Engineer: The target is a Pseudomonas response regulator, possibly just one domain of it: MFNALVVDDHPFIRASVKMVLAAAGFEVVAEADNGVDAVQLARELKPELILLDISMPLLDGLGVISRVTELRLPSKILVLTALEPAFYAKRCMSAGAHGYRSKSEDVKELSKAIKVIMDGDTRFPMLASSSFRGIDVDSSEQELV

The starting design is a 63-residue minibinder: SFFSQFLDAERRLEEKGDPGVEILEAEYEPRRIGNIPYDVITIYYRKPSGEEDVFTAYFLANQ

Folding the sequences together gives this model.
């Protein structure tokens, strides 16, 4: 059983994410609605997974990723957000996140990303400008958008 | 989508005048009403007053 921290300033989103995480066999050990609390809880609880929205004040959300990485916490960071991946996914990857999924996607895409990340890989959306002939690839060959 | 339906449900509850709630339990299930398929979100919640209540939001299911 893995522990998770859920970070989103929308209580309904936190409830929906907890449903997905429970079905994936995670225990949600804490919730946060802001980045300051998120970093503190991550440091205290050292969850295996952090589900993080960055559409809170943007610097706060990206700041959480950077702080967790700087503190060398063992937590995997999966971003789930409404923000456009073409602009934000690369910034999240550069800051140290392990995956990026959109709230507009089918919920199965989040479930798949969780499995990939917990197996030690990364999961980011494919750049539209990638010239590889119509093949989407996993974390070992991904390019950010 | 699943998550956007929850965001919409949150907005609907706030518009009904119940902001600032604590979520106790959430359910998501398909349901047919008058032969029309819906995705139904049910939220059990506590108001700031301490009163508990239930809120249900209906979304036309994709076909």
């Amino acid at each position: 059983m893995f522990n998770a921290l859920v970070v989103d300033d929308h209580p309904f989103i936190r409830a929906s994410v907890k449903m997905v995480l429970a079905a994936a066999g995670f225990e949600v050990v804490a919730e946060a609605d802001n980045g300051v609390d998120a970093v503190q809880l991550a440091r205290e609880l050292k969850p295996e997974l952090i589900l993080l929205d960055i559409s809170m004040p943007l610097l706060d959300g990206l700041g959480v990723i950077s702080r967790v990485t700087e503190l060398r916490l063992p937590s995997k960071i999966l971003v789930l957000t409404a923000l456009e991946p073409a602009f934000y996914a690369k910034r999240c990857m550069s800051a140290g996140a392990h995956g990026y999924r959109s709230k507009s996607e089918d919920v199965k895409e989040l479930s798949k990303a969780i499995k990939v990340i917990m197996d030690g890989d990364t999961r980011f959306p494919m750049l539209a400008s990638s010239s590889f002939r119509g093949i989407d690839v996993d974390s070992s060959e991904q390019e950010l958008v | 989508s699943f998550f956007s339906q929850f965001l919409d449900a949150e907005r609907r509850l706030e518009e009904k005048g119940d902001p600032g709630v604590e979520i106790l339990e959430a359910e998501y299930e398909p349901r047919r009403i008058g032969n029309i398929p819906y995705d139904v979100i049910t939220i059990y919640y506590r108001k700031p007053s301490g009163e508990e209540d239930v809120f249900t939001a209906y979304f036309l299911a994709n076909q």

How does it sit on the target?

Analyst: All structures and binding effects here are computed, not measured, and may be mistaken. The binder's first helix lies against a mostly helical site. Its Phe2 meets target Ser16, Val20 and Val107, while Phe3 reaches target Val17, Leu80, Leu110 and their neighbours. Binder Phe6, Ala9, Leu13, Ile23 and Ile43 gather around target Phe12, and binder Ser1 and Glu10 supply hydrogen bonds.

Engineer: Explain what changing Ile23 to Val does to binding.

Analyst: It is predicted to enhance binding greatly. On the binder's first strand, isoleucine rests against target Pro11 and Phe12. Valine keeps those contacts and adds target Ala15, perhaps because the shorter side chain lets the strand settle closer. This candidate becomes the baseline, the design on which further changes build.

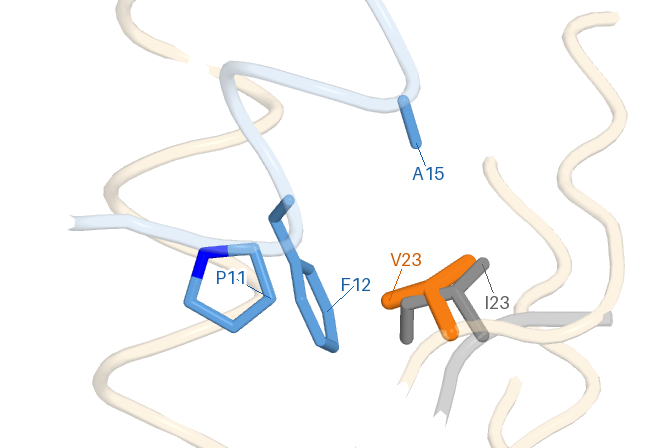
Ile23 to Val, with the old side chain gray, the new one orange, and target Pro11, Phe12 and Ala15 blue. The close-ups each come from a single predicted structure, whose polar contacts are dashed; the text follows the consensus of the predictions, so the two can differ.

Engineer: Predict the consequence of Glu10 to Arg for target engagement.

Analyst: Far weaker engagement is expected. From the binder's helix, glutamate hydrogen-bonds to target His10 and the backbone of Phe12, and touches Pro11. With arginine, no reliable bound arrangement emerges. A carboxylate accepts hydrogen bonds, so a longer, positively charged donor is probably a poor substitute.

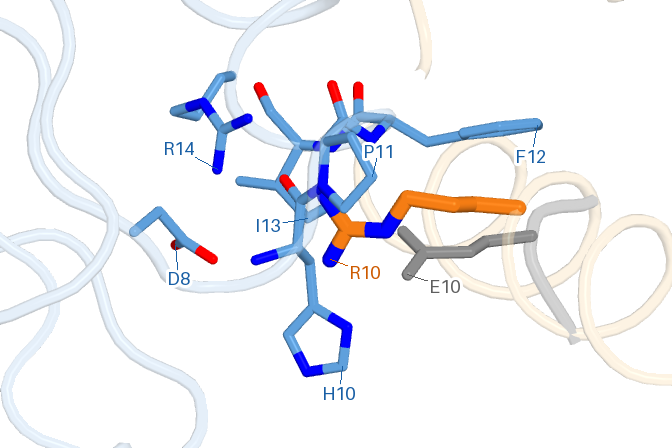
Glu10 to Arg, laid onto the baseline pose near target His10, Pro11, Phe12 and Arg14.

Engineer: Sort Phe2 to Tyr into one of three bins: stronger binder, weaker binder, or no change.

Analyst: A much weaker binder, by prediction. Early in the helix, phenylalanine lies against target Ser16, Val20 and Val107, whereas the tyrosine candidate cannot be placed with confidence. The added hydroxyl may be costly to bury beside the valines.

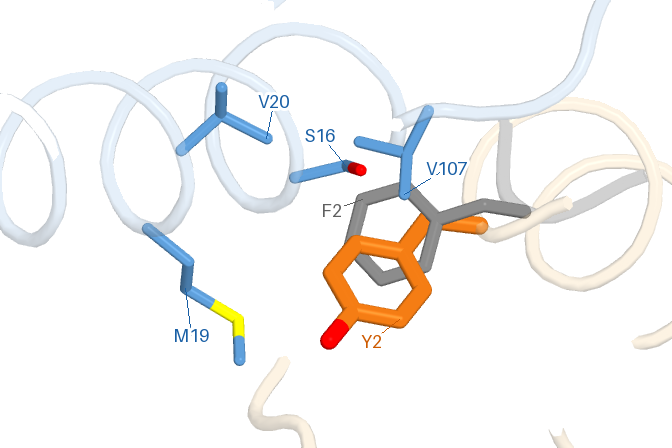
Phe2 to Tyr beside target Ser16, Val20 and Val107.

Engineer: Tell me whether the Phe3 to Asp candidate gains or loses affinity.

Analyst: It loses a great deal of predicted affinity. In the baseline, this helix residue nestles among target Ser16, Val17, Val20, Leu80, Lys103, Val107 and Leu110. Aspartate yields no convincing complex, probably because it leaves a largely hydrophobic pocket unfilled and brings a charge to it.

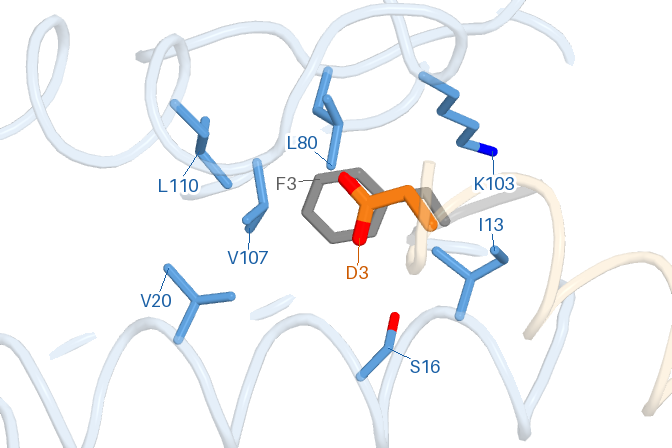
Phe3 to Asp, overlaid on the baseline pose among target Val20, Leu80, Lys103, Val107 and Leu110.

Engineer: What does Val23 to Pro do to binding?

Analyst: It is expected to impair binding severely. Valine touches target Pro11, Phe12 and Ala15, but with proline the binder's placement is uncertain. Proline restricts the backbone and lacks an amide hydrogen, so it may distort the first strand.

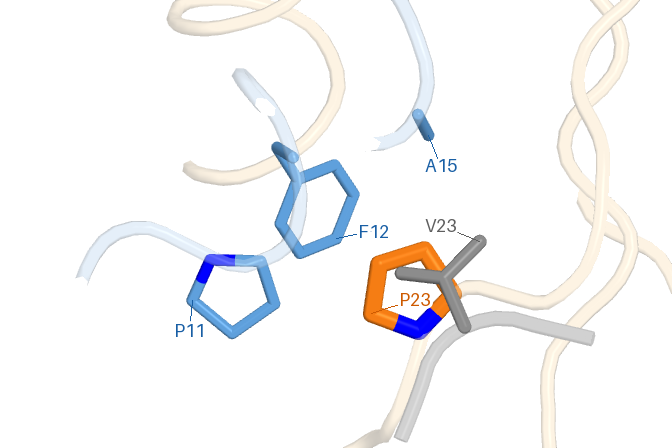
Val23 to Pro beside target Pro11, Phe12 and Ala15.

Engineer: What follows for engagement from Phe6 to Trp?

Analyst: Stronger engagement is predicted. Either ring extends from the helix onto target Phe12, Ser16 and Met19. Elsewhere, binder Tyr28 picks up contact with target Met19, while Val23 loses target Ala15. The broader indole may cover this patch more fully, though its unchanged partners leave the cause open. Trp6 joins Val23 in the baseline.

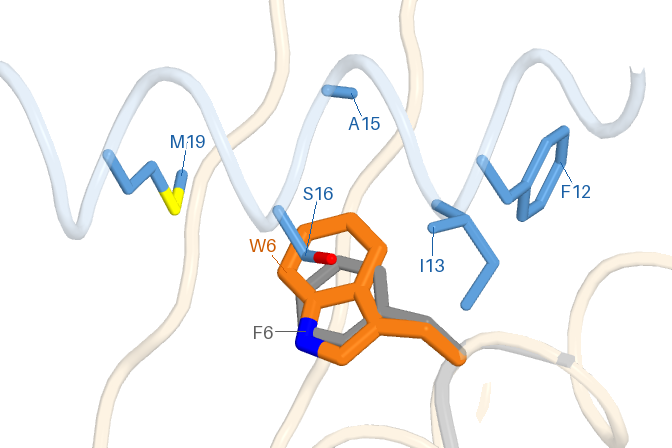
Phe6 to Trp beside target Phe12, Ser16 and Met19.

Engineer: Which bin takes Glu10 to Met: stronger, weaker or no change?

Analyst: Weaker, by a wide computed margin, and without a dependable pose. Methionine is flexible and of similar length, but cannot reproduce glutamate's hydrogen bonds to target His10 and the Phe12 backbone. That suggests filling the space is not enough.

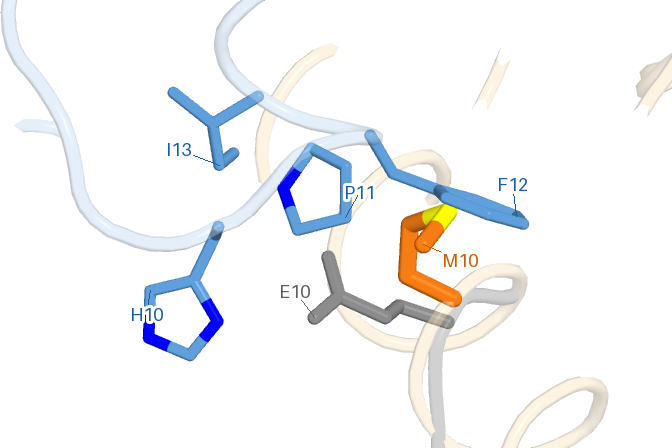
Glu10 to Met, laid onto the baseline pose by target His10, Pro11, Phe12 and Ile13.

Engineer: Does Glu27 to Asp gain or lose affinity?

Analyst: Neither; predicted affinity is about the same. Both acids only graze target Met19 from the first strand, so shortening the side chain while keeping its charge probably disturbs little. The baseline keeps Glu27.

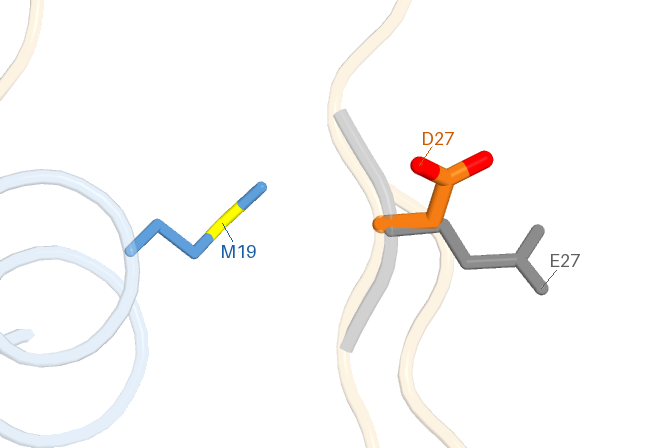
Glu27 to Asp near target Met19.

Engineer: Explain how Glu10 to His affects binding.

Analyst: It sharply impairs modelled binding, and the binder finds no clear seat. Histidine can form hydrogen bonds, but its mostly neutral ring probably cannot match the charge and geometry that glutamate presents to the target's His10 and Phe12 backbone.

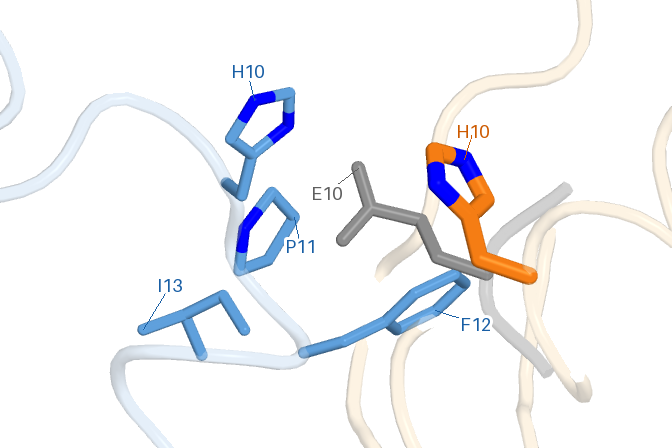
Binder Glu10 to His beside the target's His10, Pro11, Phe12 and Ile13.

Engineer: Predict how engagement responds to Phe55 to Arg.

Analyst: Much weaker engagement is expected. From the third strand, phenylalanine just brushes target Phe12, and arginine makes fuller contact. Binder Val21 also gains target Pro11 and Phe12, and Glu10 gains a hydrogen bond to the target's Ile13 backbone. However, binder Ser1 loses its bond to the target's Lys103 backbone, and Phe3 loses target Ser16 and Leu110. A charge beside the hydrophobic cluster may tilt the binder out of position.

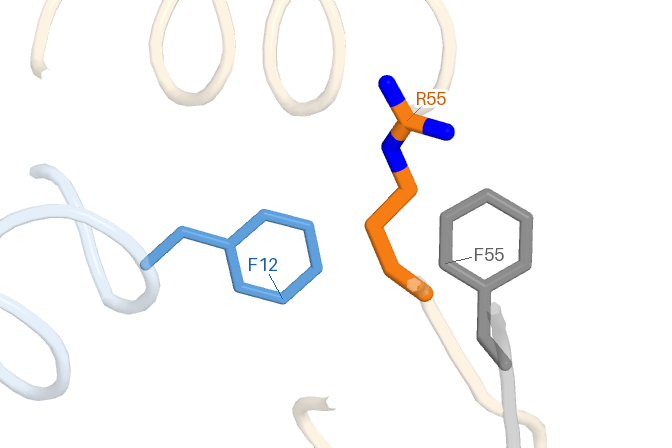
Phe55 to Arg near target Phe12.

Engineer: Sort Ala9 to Lys: stronger, weaker or no change?

Analyst: A far weaker binder in the prediction. Alanine's methyl group, on the helix, sits against target Phe12. Lysine gives no trustworthy complex, plausibly because a long side chain has no room beside that ring.

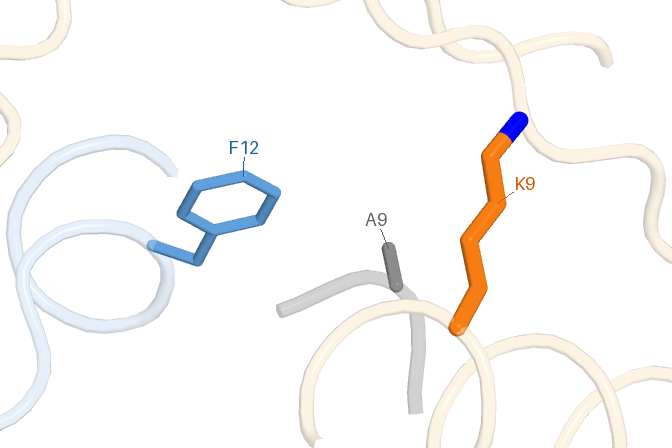
Ala9 to Lys, overlaid on the baseline pose at target Phe12.

Engineer: Is affinity gained or lost with Ile43 to Gln?

Analyst: A large loss is predicted. Isoleucine meets target Phe12 from the second strand, while glutamine leaves the docking unresolved. Its polar, unbranched stem and amide may suit both the strand and the aromatic neighbour less well.

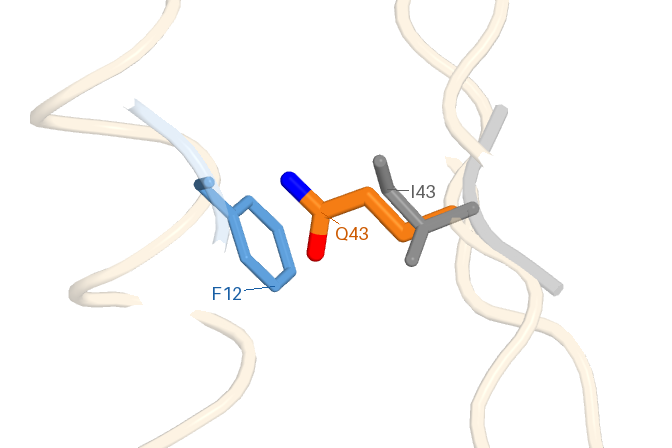
Ile43 to Gln, laid onto the baseline pose at target Phe12.

Engineer: What does Phe2 to Leu do to binding?

Analyst: It is predicted to impair binding heavily, with no settled pose to replace the ring's contacts with target Ser16, Val20 and Val107. Leucine keeps the hydrophobicity and tyrosine keeps the ring, so this spot seems to need a side chain both flat and wholly nonpolar.

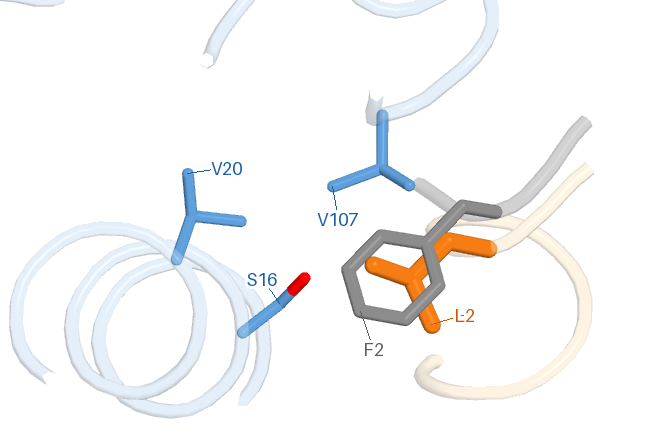
Phe2 to Leu beside target Ser16, Val20 and Val107.

Engineer: What is the consequence of Ile43 to Leu for engagement?

Analyst: Computed engagement is far weaker. Isoleucine touches target Phe12, but its isomer cannot be reliably docked. Leucine branches one carbon farther from the backbone, so shape probably matters here, as may the preference of strands for beta-branched residues.

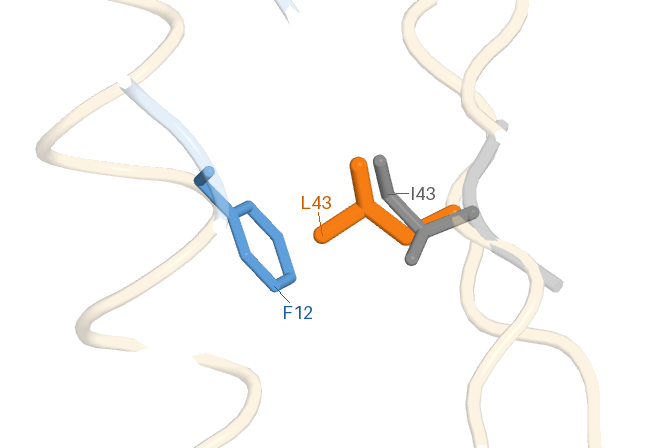
Ile43 to Leu, overlaid on the baseline pose at target Phe12.

Engineer: Which bin does Phe55 to Tyr belong in?

Analyst: Essentially no change in predicted binding. Phenylalanine's faint touch on target Phe12 gives way to no consistent target contact. Unlike arginine, tyrosine may preserve the local packing because it is an uncharged aromatic. The baseline retains Phe55.

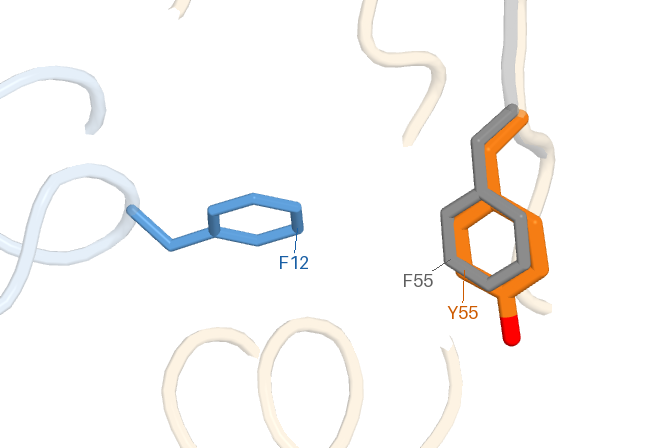
Phe55 to Tyr near target Phe12.

Engineer: Tell me whether Ala9 to Leu gains or loses affinity.

Analyst: Its expected affinity falls steeply. Alanine fits against target Phe12, whereas leucine leaves the binder without a credible placement. Since leucine is uncharged and fares like lysine, bulk is the likelier shared problem.

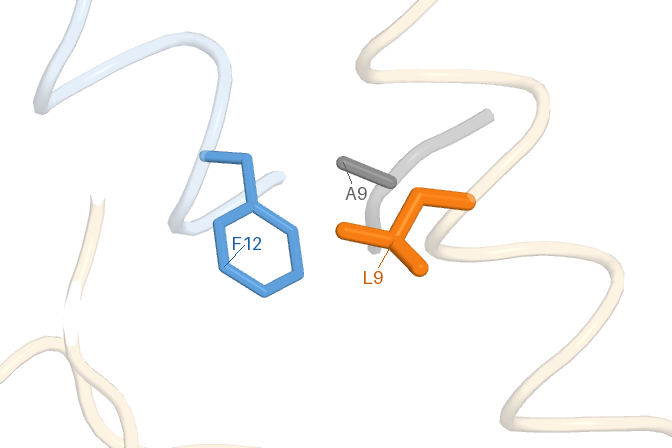
Ala9 to Leu beside target Phe12.

Engineer: Explain what Ile43 to Val does to binding.

Analyst: It enhances predicted binding. Valine keeps isoleucine's contact with target Phe12, and binder Val23 regains target Ala15. Unlike leucine or glutamine, it preserves beta branching, and being a carbon smaller may let the sheet sit closer. Val43 enters the baseline alongside Trp6 and Val23.

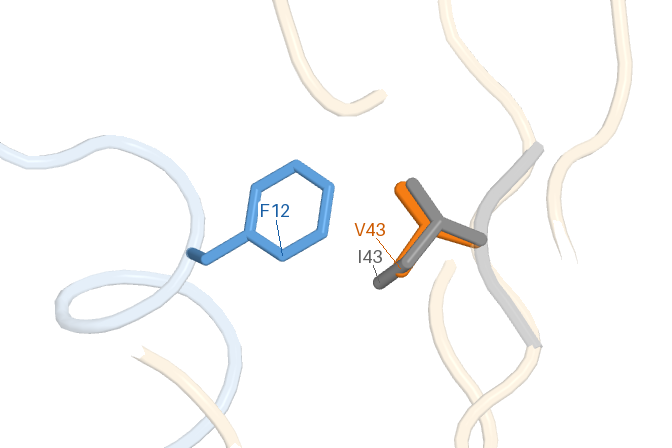
Ile43 to Val beside target Phe12.

Engineer: On this baseline, predict the consequence of Ala9 to Lys.

Analyst: Far weaker engagement is again the prediction, with no well-defined complex. Trimming binder position 43 apparently makes no room for lysine where alanine meets target Phe12.

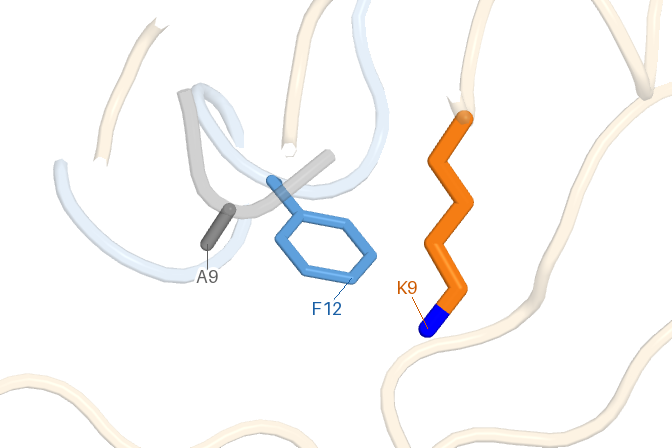
Ala9 to Lys, laid onto the current baseline pose at target Phe12.

Engineer: Sort Val23 to Ala: stronger, weaker or no change?

Analyst: A weaker binder, as modelled. Valine rests on target Pro11, Phe12 and Ala15, while alanine loses Phe12 and only skims the others. A methyl group seems too short to span the gap from the strand.

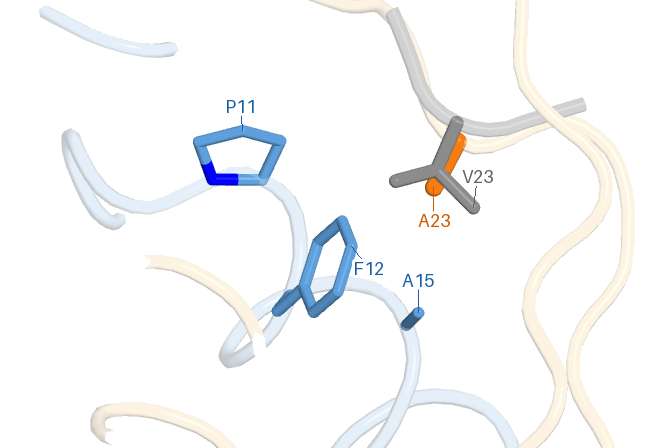
Val23 to Ala beside target Pro11, Phe12 and Ala15.

Engineer: Which design comes out best overall?

Analyst: The one carrying Ile23 to Val, Phe6 to Trp and Ile43 to Val. It is predicted to bind far better than the start, with a confidently modelled interface.

Its sequence is: SFFSQWLDAERRLEEKGDPGVEVLEAEYEPRRIGNIPYDVITVYYRKPSGEEDVFTAYFLANQ

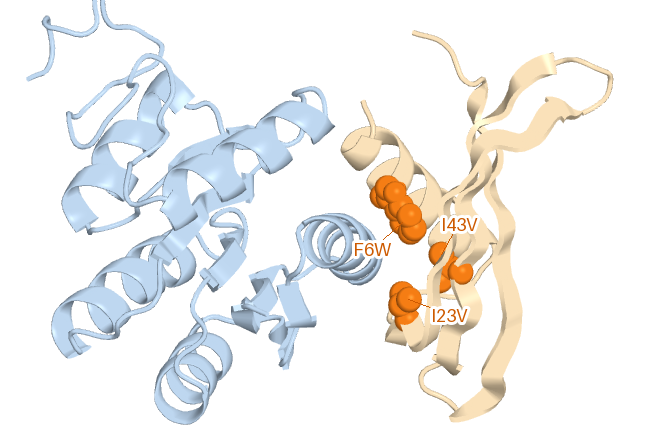
The whole final complex, with the target pale blue, the binder pale orange, and side chains that differ from the start as orange spheres.

Engineer: So what does this target want from a binder?

Analyst: The predictions favor a closely fitted hydrophobic cradle around target Phe12. That means a broad tryptophan at binder position 6, a small alanine at 9, and compact, beta-branched valines at 23 and 43. They also favor phenylalanines at binder positions 2 and 3, against the nonpolar surface around target Val20, Val107 and Leu110, and glutamate at 10 to hydrogen-bond with target His10 and the Phe12 backbone.

On the binder, they argue against bulk at 9, proline or alanine at 23, leucine or glutamine at 43, aspartate at 3 and arginine at 55. Even tyrosine or leucine at 2 is disfavored, as is every replacement tried for Glu10. Peripheral positions 27 and 55 tolerate conservative changes without benefit. At the centre, the predicted gains come from adjusting a side chain's size while keeping its chemistry and general shape.